User: How can a small helical binder cover a patch where nonpolar side chains lie among carboxylates and loop backbone, all of which must give up water on contact? The target is a SET domain-containing protein from Flavobacteriales, possibly just one domain of it.

Target sequence: MDPDTIPLAEEEFLYTAVSGLPGAGQGLFTAVTLYKDEVIAIFRGERLSLKEAGARADRGLDRYFMELPDGTTLDAMGVQGFAKFANDAKGSSGTVLRNNAVIALDDGGHVCLRAKRRIRVGEEVLCDYGKRYWQRHAE

Starting minibinder: MEAEARALAAAQVMKALPEEEREAYKRYLKEEYGVDYEEKVELLEEEVEEFGFGEEAVEELRERVRDMPLRFKFRFLGAVFVLAARKWLEERR

Predicted complex (target, then binder):
């Protein structure tokens, strides 16, 4: 048994709506209870080497960069998917909302959102993108 | 498939559950969604009955859940209602 894999397509249990974080625009939400360690959504995008990421960052094309543990970067600009709508509660001051998911790898090596605790029906999925993400978006 | 047709199909699949599973699902809906099974299921049937469809959707959902472990079956069917309700509100019905 693989309790971390939900046998549903993402659109069968995820939706977008106005984020509970002030000024964040759209956020990611769940229509089902999600349990710790379950894969919520896959980050789609182009995997970049350090050199490729640097070149795009020098041109200001790094808004959707995600730093990965292996030193590579995922560029999610212009791709479809639900995972990119997950906001980071640490990007908004004064909120009572707390991050409930992490960025991780699934069994196939794909970058994903993984629940770090139970996320109830209708709750916003929020994950920590890290300090470098917020340094890029503080402008 | 229209959100209403999918919700009706889910309701029909839920009604066809073995009694033990259906009673467990009623508790699940109340605990996880805060909804009364009889009220919500019956309301959806009334709305979709006006459109006269559902058999293909019912069979599709029945096939989809047939081999699902019970815990995913409940989550799947519950999600159908939540997503249908959201689409209904967006369409301002």
């Amino acid at each position: 048994m693989d309790p971390d894999t939900i046998p549903l397509a993402e659109e069968e249990f995820l939706y977008t709506a106005v984020s509970g974080l002030p000024g964040a625009g759209q956020g990611l939400f769940t229509a089902v209870t999600l349990y710790k360690d379950e894969v919520i959504a896959i980050f789609r995008g182009e995997r970049l080497s350090l050199k490729e990421a640097g070149a795009r960052a020098d041109r200001g094309l790094d808004r959707y960069f995600m730093e990965l543990p292996d030193g590579t970067t995922l560029d999610a600009m212009g791709v479809q998917g639900f995972a990119k709508f997950a906001n980071d509660a640490k990007g908004s001051s004064g909120t009572v909302l707390r991050n409930n998911a992490v960025i991780a790898l699934d069994d196939g090596g794909h970058v994903c959102l993984r629940a770090k605790r139970r996320i109830r029906v209708g709750e916003e999925v929020l994950c920590d993108y890290g300090k470098r993400y917020w340094q890029r978006h503080a402008e | 498939m229209e959100a209403e047709a999918r919700a009706l199909a889910a309701a029909q699949v839920m009604k066809a559950l073995p009694e033990e599973e259906r009673e467990a699902y009623k508790r699940y809906l109340k605990e996880e969604y805060g909804v009364d099974y009889e009220e919500k299921v019956e309301l959806l049937e009334e709305e979709v009955e006006e459109f006269g469809f559902g058999e293909e959707a019912v069979e599709e959902l029945r096939e989809r859940v047939r081999d699902m472990p019970l815990r995913f079956k409940f989550r799947f069917l519950g999600a159908v209602f939540v997503l249908a309700a959201r689409k209904w509100l967006e369409e301002r019905r």

Model: It has to match shape while supplying partners for the polar groups it buries. Here binder helix 5 lies across the site, with help from helices 2 and 4. All structures and effects discussed come from computation, not from experiment. Each step makes replacements in the incumbent, the best binder so far.

User: The first step is R64Y+R71S. Binder R64, in helix 4, forms a salt bridge with target E12 and a hydrogen bond to the backbone of target P7. R71, in helix 5, has no steady contact. Which is predicted to bind more tightly, variant or incumbent?

Model: The incumbent, by far. The variant has no reliable pose. Tyrosine cannot supply the charge that pairs with target E12, a plausible cause, though R71S may contribute.

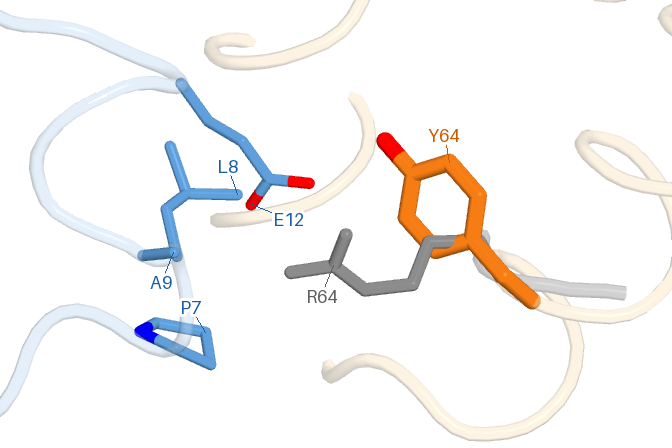
R64Y overlaid on the incumbent's pose near target P7 and E12, with the old side chain gray, the new one orange and target residues blue. The close-ups each come from a single predicted structure, whose polar contacts are dashed; some don't hold up in repeat predictions, and the text doesn't count them.

User: Next is R71Y+R75L. Binder R75, in helix 5, rests against target V32 and Y35, hydrogen-bonds to the T33 backbone and pairs with target E38. Is the change deleterious?

Model: Yes, it is predicted to be severely so, leaving no dependable placement. Leucine offers neither a hydrogen bond nor a charge, which probably matters more than changing the noncontacting R71.

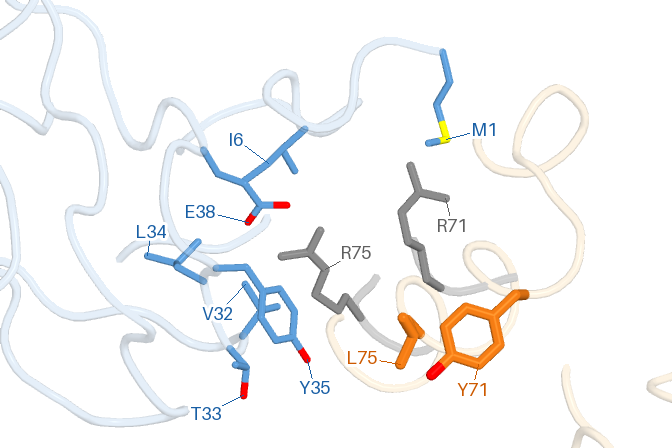
R71Y+R75L overlaid on the incumbent's pose, with target V32, T33, Y35 and E38.

User: Binder L83, also in helix 5, nestles against target E12, Y15 and A31. Any binding penalty from R71N+L83I?

Model: Yes, a predicted penalty, and the pose is uncertain. Isoleucine branches closer to the backbone and may fit this spot poorly, but its effect cannot be separated from that of R71N.

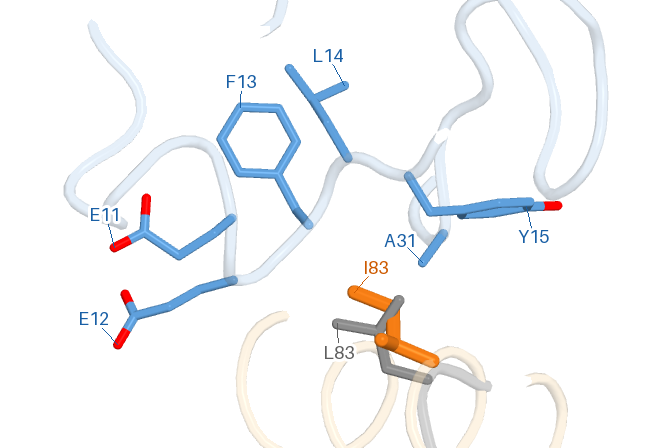
L83I beside target E12, Y15 and A31.

User: In the same helix, binder F72 touches target P7, and F76 touches target L8. Does F72M+F76Q compromise recognition?

Model: Yes, predicted recognition is badly compromised, with no credible arrangement of the complex. Two flat rings give way to flexible chains, one of them polar, which likely cover this nonpolar loop less well.

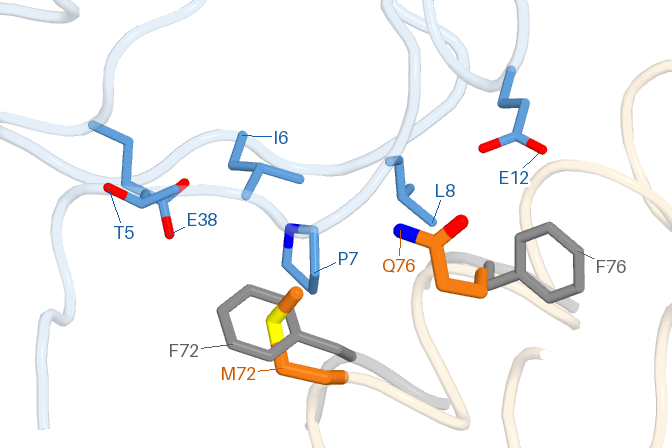
F72M+F76Q overlaid on the incumbent's pose, with target I6, P7 and L8.

User: Binder A79, a turn before L83, meets target F13. Would A79G+L83S be expected to raise or lower binding?

Model: Lower it, most likely by a lot. No convincing pose emerges. Both replacements remove nonpolar surface, and glycine tends to loosen helices, so packing and the helix itself may suffer.

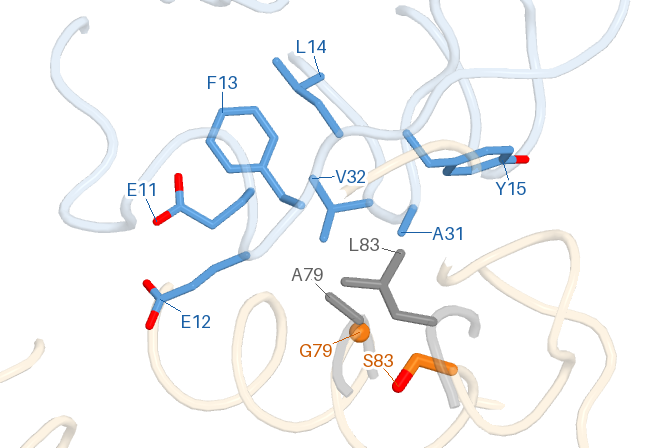
A79G+L83S overlaid on the incumbent's pose, with target E12, F13, Y15 and A31.

User: R64M+V82L changes the arginine paired with target E12 and a helix 5 valine that touches target A31. Which binds more tightly, this variant or the incumbent?

Model: The incumbent is strongly favored in the prediction, and the variant's placement is unresolved. Methionine, like tyrosine earlier, cannot form the salt bridge. That suggests a need for charge at binder position 64, though neither replacement appears alone.

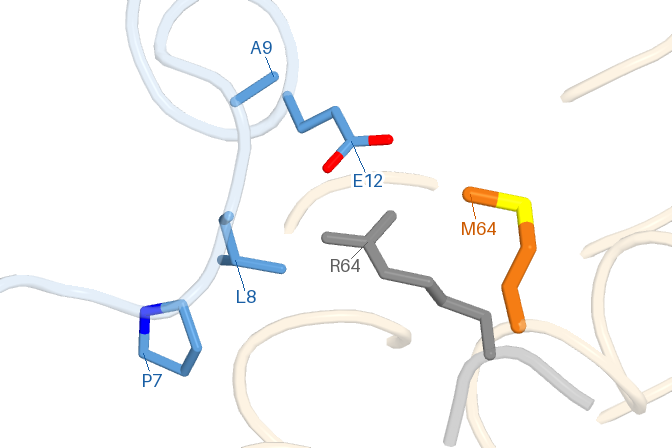
R64M near target P7, L8 and E12.

User: Is A79R+V82A deleterious? It alters the binder's contacts with target F13 and A31.

Model: Yes, heavily, according to the prediction, which finds no trustworthy pose. Arginine may be too large and polar for the space alanine occupies, while shortening V82 would leave less to cover target A31.

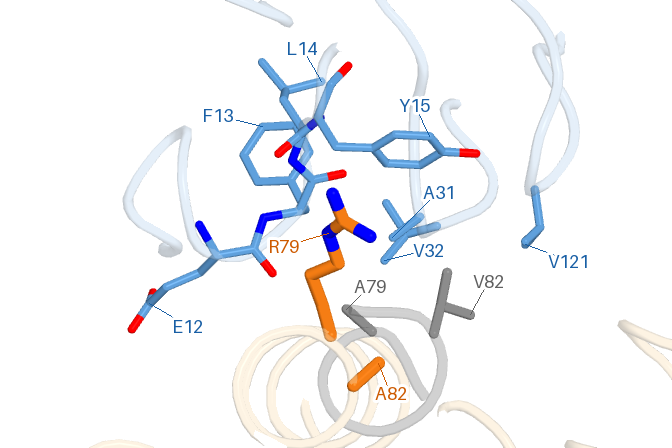
A79R+V82A overlaid on the incumbent's pose, with target F13, A31 and V32.

User: F72Q+L83R replaces the ring on target P7 and the leucine on target E12, Y15 and A31. Any penalty?

Model: Yes, computed binding is weaker, and the pose shifts. Binder Q72 still touches target P7, now joined by M68 and F76, and binder W88 reaches target Y15. But R83 finds no steady partner, binder Y33 loses its hydrogen bond to the target A31 backbone, and binder R75 and A79 leave target V32 and F13. A charge at a nonpolar packing position may be what displaces the binder.

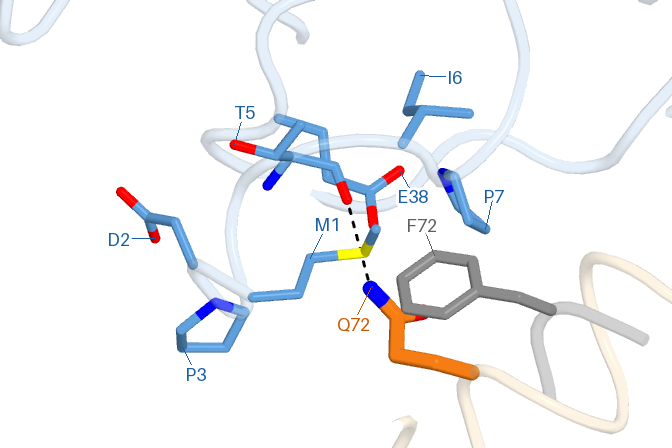
F72Q beside target I6 and P7.

User: A79G+L83I revisits the binder residues facing target F13 and the patch around Y15. Does it compromise recognition?

Model: Yes, predicted recognition falls sharply, and no pose is well supported. The loss exceeds that with R71N+L83I, consistent with an added cost from glycine, although the two variants also differ at position 71.

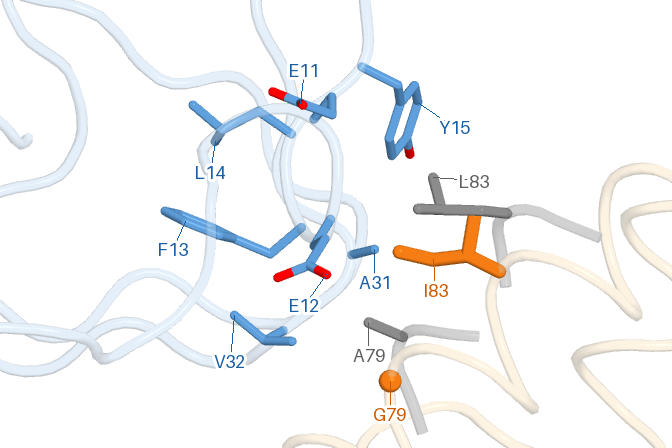
A79G+L83I overlaid on the incumbent's pose, with target F13, Y15 and A31.

User: Binder R6, in helix 1, only grazes target E12, while A79 sits against target F13. Should R6K+A79L raise or lower binding?

Model: Lower it greatly, by the prediction, again without a settled pose. R6K keeps its charge, so suspicion falls on crowding by leucine. Glycine, arginine and leucine at 79 all accompany large losses, hinting that alanine's size and helix preference suit this spot.

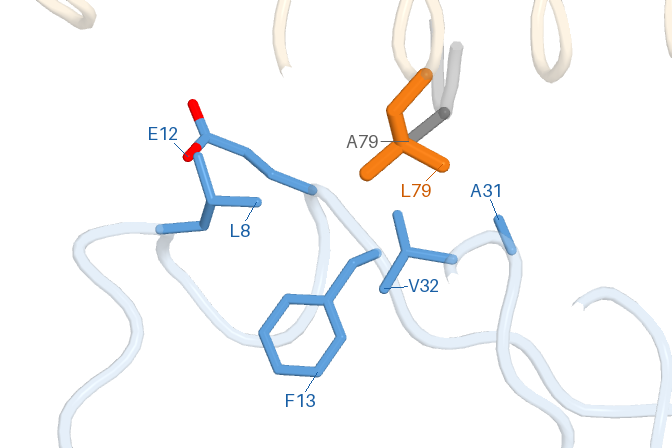
A79L overlaid on the incumbent's pose, with target E12, F13 and A31.

User: In M68L+V82F, binder M68 is a loop residue that just brushes target P7 and L8, and V82 touches target A31. Which binds more tightly, variant or incumbent?

Model: The variant, as predicted, so it becomes the incumbent. L68 settles on target P7, and F82 spans target Y15, A31 and V121. Some contacts go: binder A79 with target F13, L83 with target E12, and the hydrogen bond from binder R86 to the target T16 backbone. The added nonpolar packing apparently outweighs these, though the credit cannot be divided between the replacements.

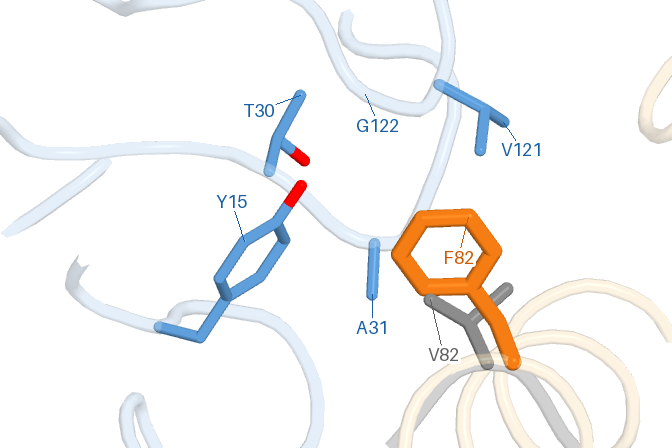
V82F among target Y15, A31 and V121.

User: Binder L83 now touches target Y15 and A31, and R86, further along helix 5, lies against that same tyrosine. Is L83F+R86H deleterious?

Model: No, it is predicted to be about neutral, and the incumbent stays. F83 adds contacts with target E12 and F13, while H86 stays on target Y15. The wider coverage brings no evident gain, unless the two replacements offset each other.

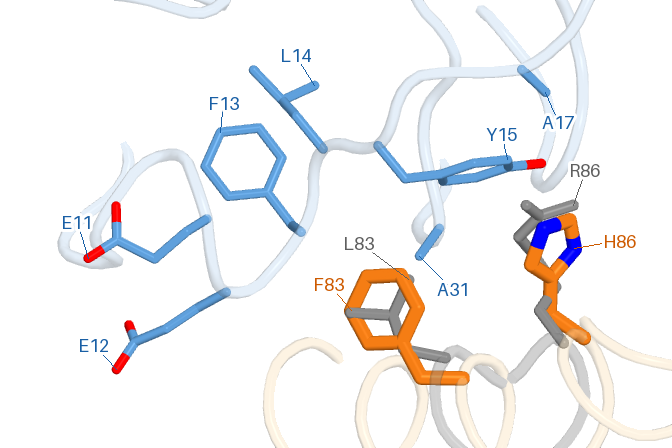
L83F+R86H with target E12, F13, Y15 and A31.

User: Binder V13, in helix 1, has no steady target contact, and F72 currently covers target I6 and P7. Any penalty from V13I+F72H?

Model: None; it is a predicted bonus, and both replacements carry forward. I13 stays off the target, H72 touches only target P7, and binder R75 loses its packing with target V32 and Y35. These contacts do not explain the gain. Histidine does retain a flat ring against the proline, and isoleucine might improve the binder's internal packing.

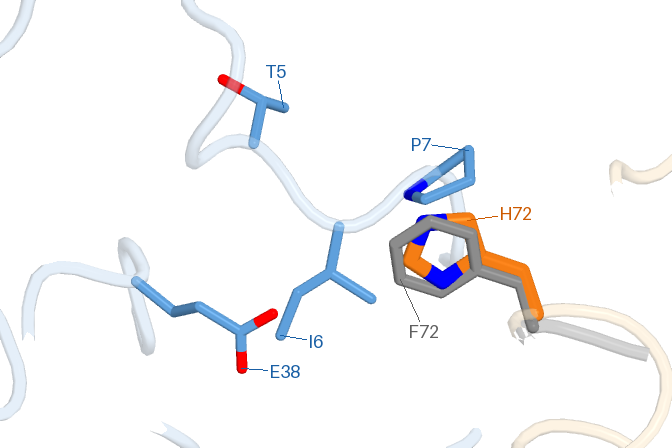
F72H beside target I6 and P7.

User: Binder F76 now lies on target L8 and E12, and F82 on target Y15, A31 and V121. Does F76S+F82Y compromise recognition?

Model: Yes, the predicted loss is large, and the binder has no clear placement. Serine removes most of the side chain covering target L8, echoing the earlier loss with F76Q. Tyrosine may also bury an unpaired hydroxyl, so either replacement could be responsible.

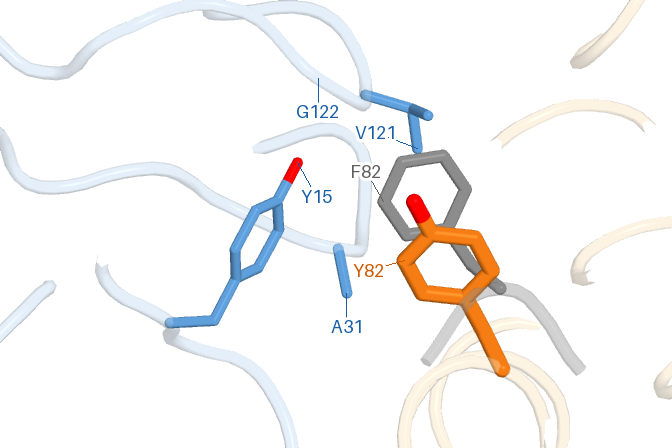
F82Y near target Y15, A31 and V121.

User: F82I+L83F changes the neighboring binder residues that share target Y15 and A31. Is binding expected to rise or fall?

Model: To fall, most likely. I82 keeps target A31 and V121 but misses Y15, while F83 again reaches target E12, F13, Y15 and A31. Since L83F is tolerated alongside R86H, losing the ring at 82 is the likelier cause.

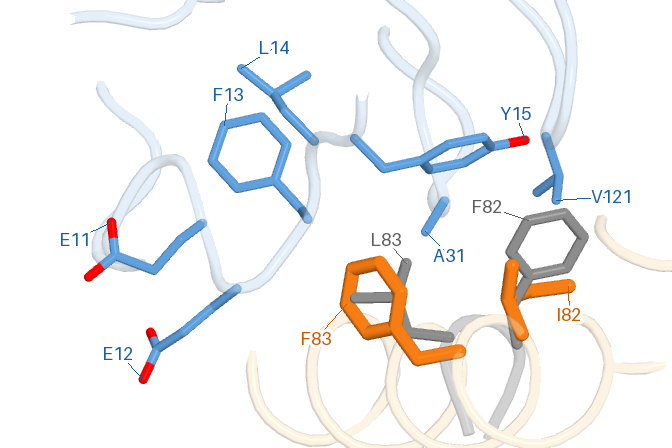
F82I+L83F with target F13, Y15, A31 and V121.

User: Neither binder Y25, in helix 2, nor A84, in helix 5, makes steady contact with the target. Which binds more tightly, Y25F+A84L or the incumbent?

Model: The variant is predicted to, and it takes over as incumbent. Neither new residue engages the target, although binder R6 now rests on target E12. Greater hydrophobicity might help the binder's helices pack together, but the contacts leave the cause open.

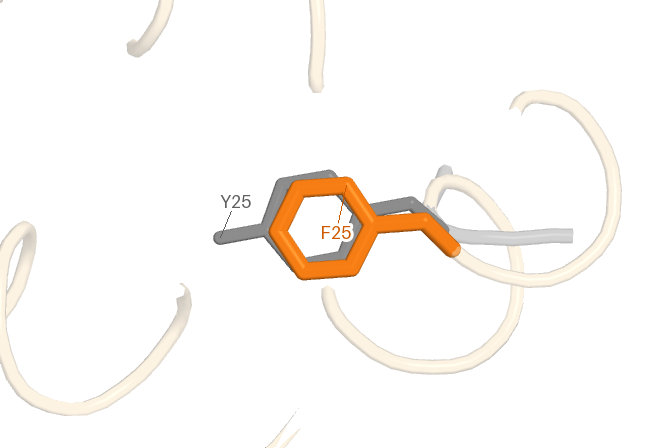
Y25F, with no target residue close enough to draw.

User: The binder's own E38 and E50, both in helix 3, also lack steady target contacts. Is E38D+E50T deleterious?

Model: No, it looks neutral in the prediction, so the incumbent is kept. Both new residues remain off the target, presumably where a shorter side chain or one less charge matters little.

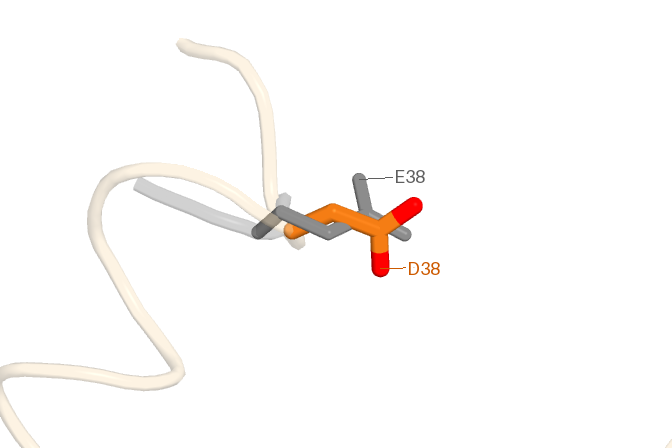
Binder E38D, with no target residue near enough to show.

User: Which design is best overall, and what does this target want?

Model: The best carries V13I+Y25F+M68L+F72H+V82F+A84L. It is predicted to bind far better than the start, and its modelled interface is confident.

Final sequence: MEAEARALAAAQIMKALPEEEREAFKRYLKEEYGVDYEEKVELLEEEVEEFGFGEEAVEELRERVRDLPLRHKFRFLGAVFFLLARKWLEERR

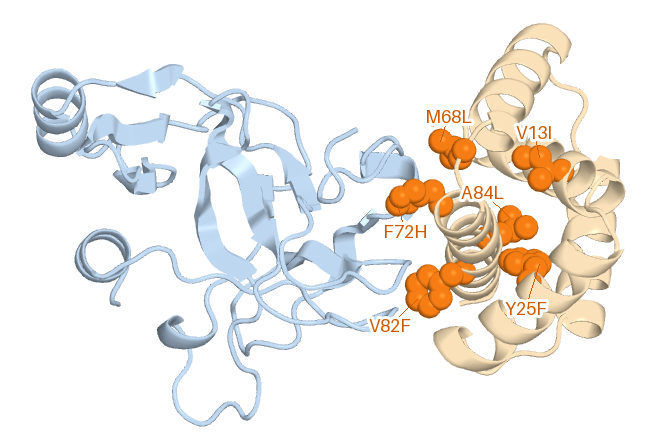
The whole final complex, with the target pale blue, the binder pale orange and side chains that differ from the start as orange spheres.

Because the replacements come in pairs, preferences at single positions are inferences. The predictions favor nonpolar packing along helix 5: phenylalanine at binder position 82 across target Y15, A31 and V121, leucine or perhaps phenylalanine at 83, and phenylalanine at 76 over target L8. Binder L68 and a ring at 72, here histidine, cover target P7, while R86 lies on target Y15, where histidine also seems tolerated.

Around that packing, they favor keeping binder R64 paired with target E12, and R75 with target E38 and the T33 backbone. From helix 2, binder E32 and Y33 hydrogen-bond to target T33 and the A31 backbone, respectively, though neither is varied here. Hydrophobic replacements off the interface may help as well.

The predictions argue against removing the charge at binder 64 or 75, swapping the small A79 for glycine or a bulky residue, putting small or polar side chains at 76, giving up phenylalanine at 82, and placing serine, arginine or isoleucine at 83.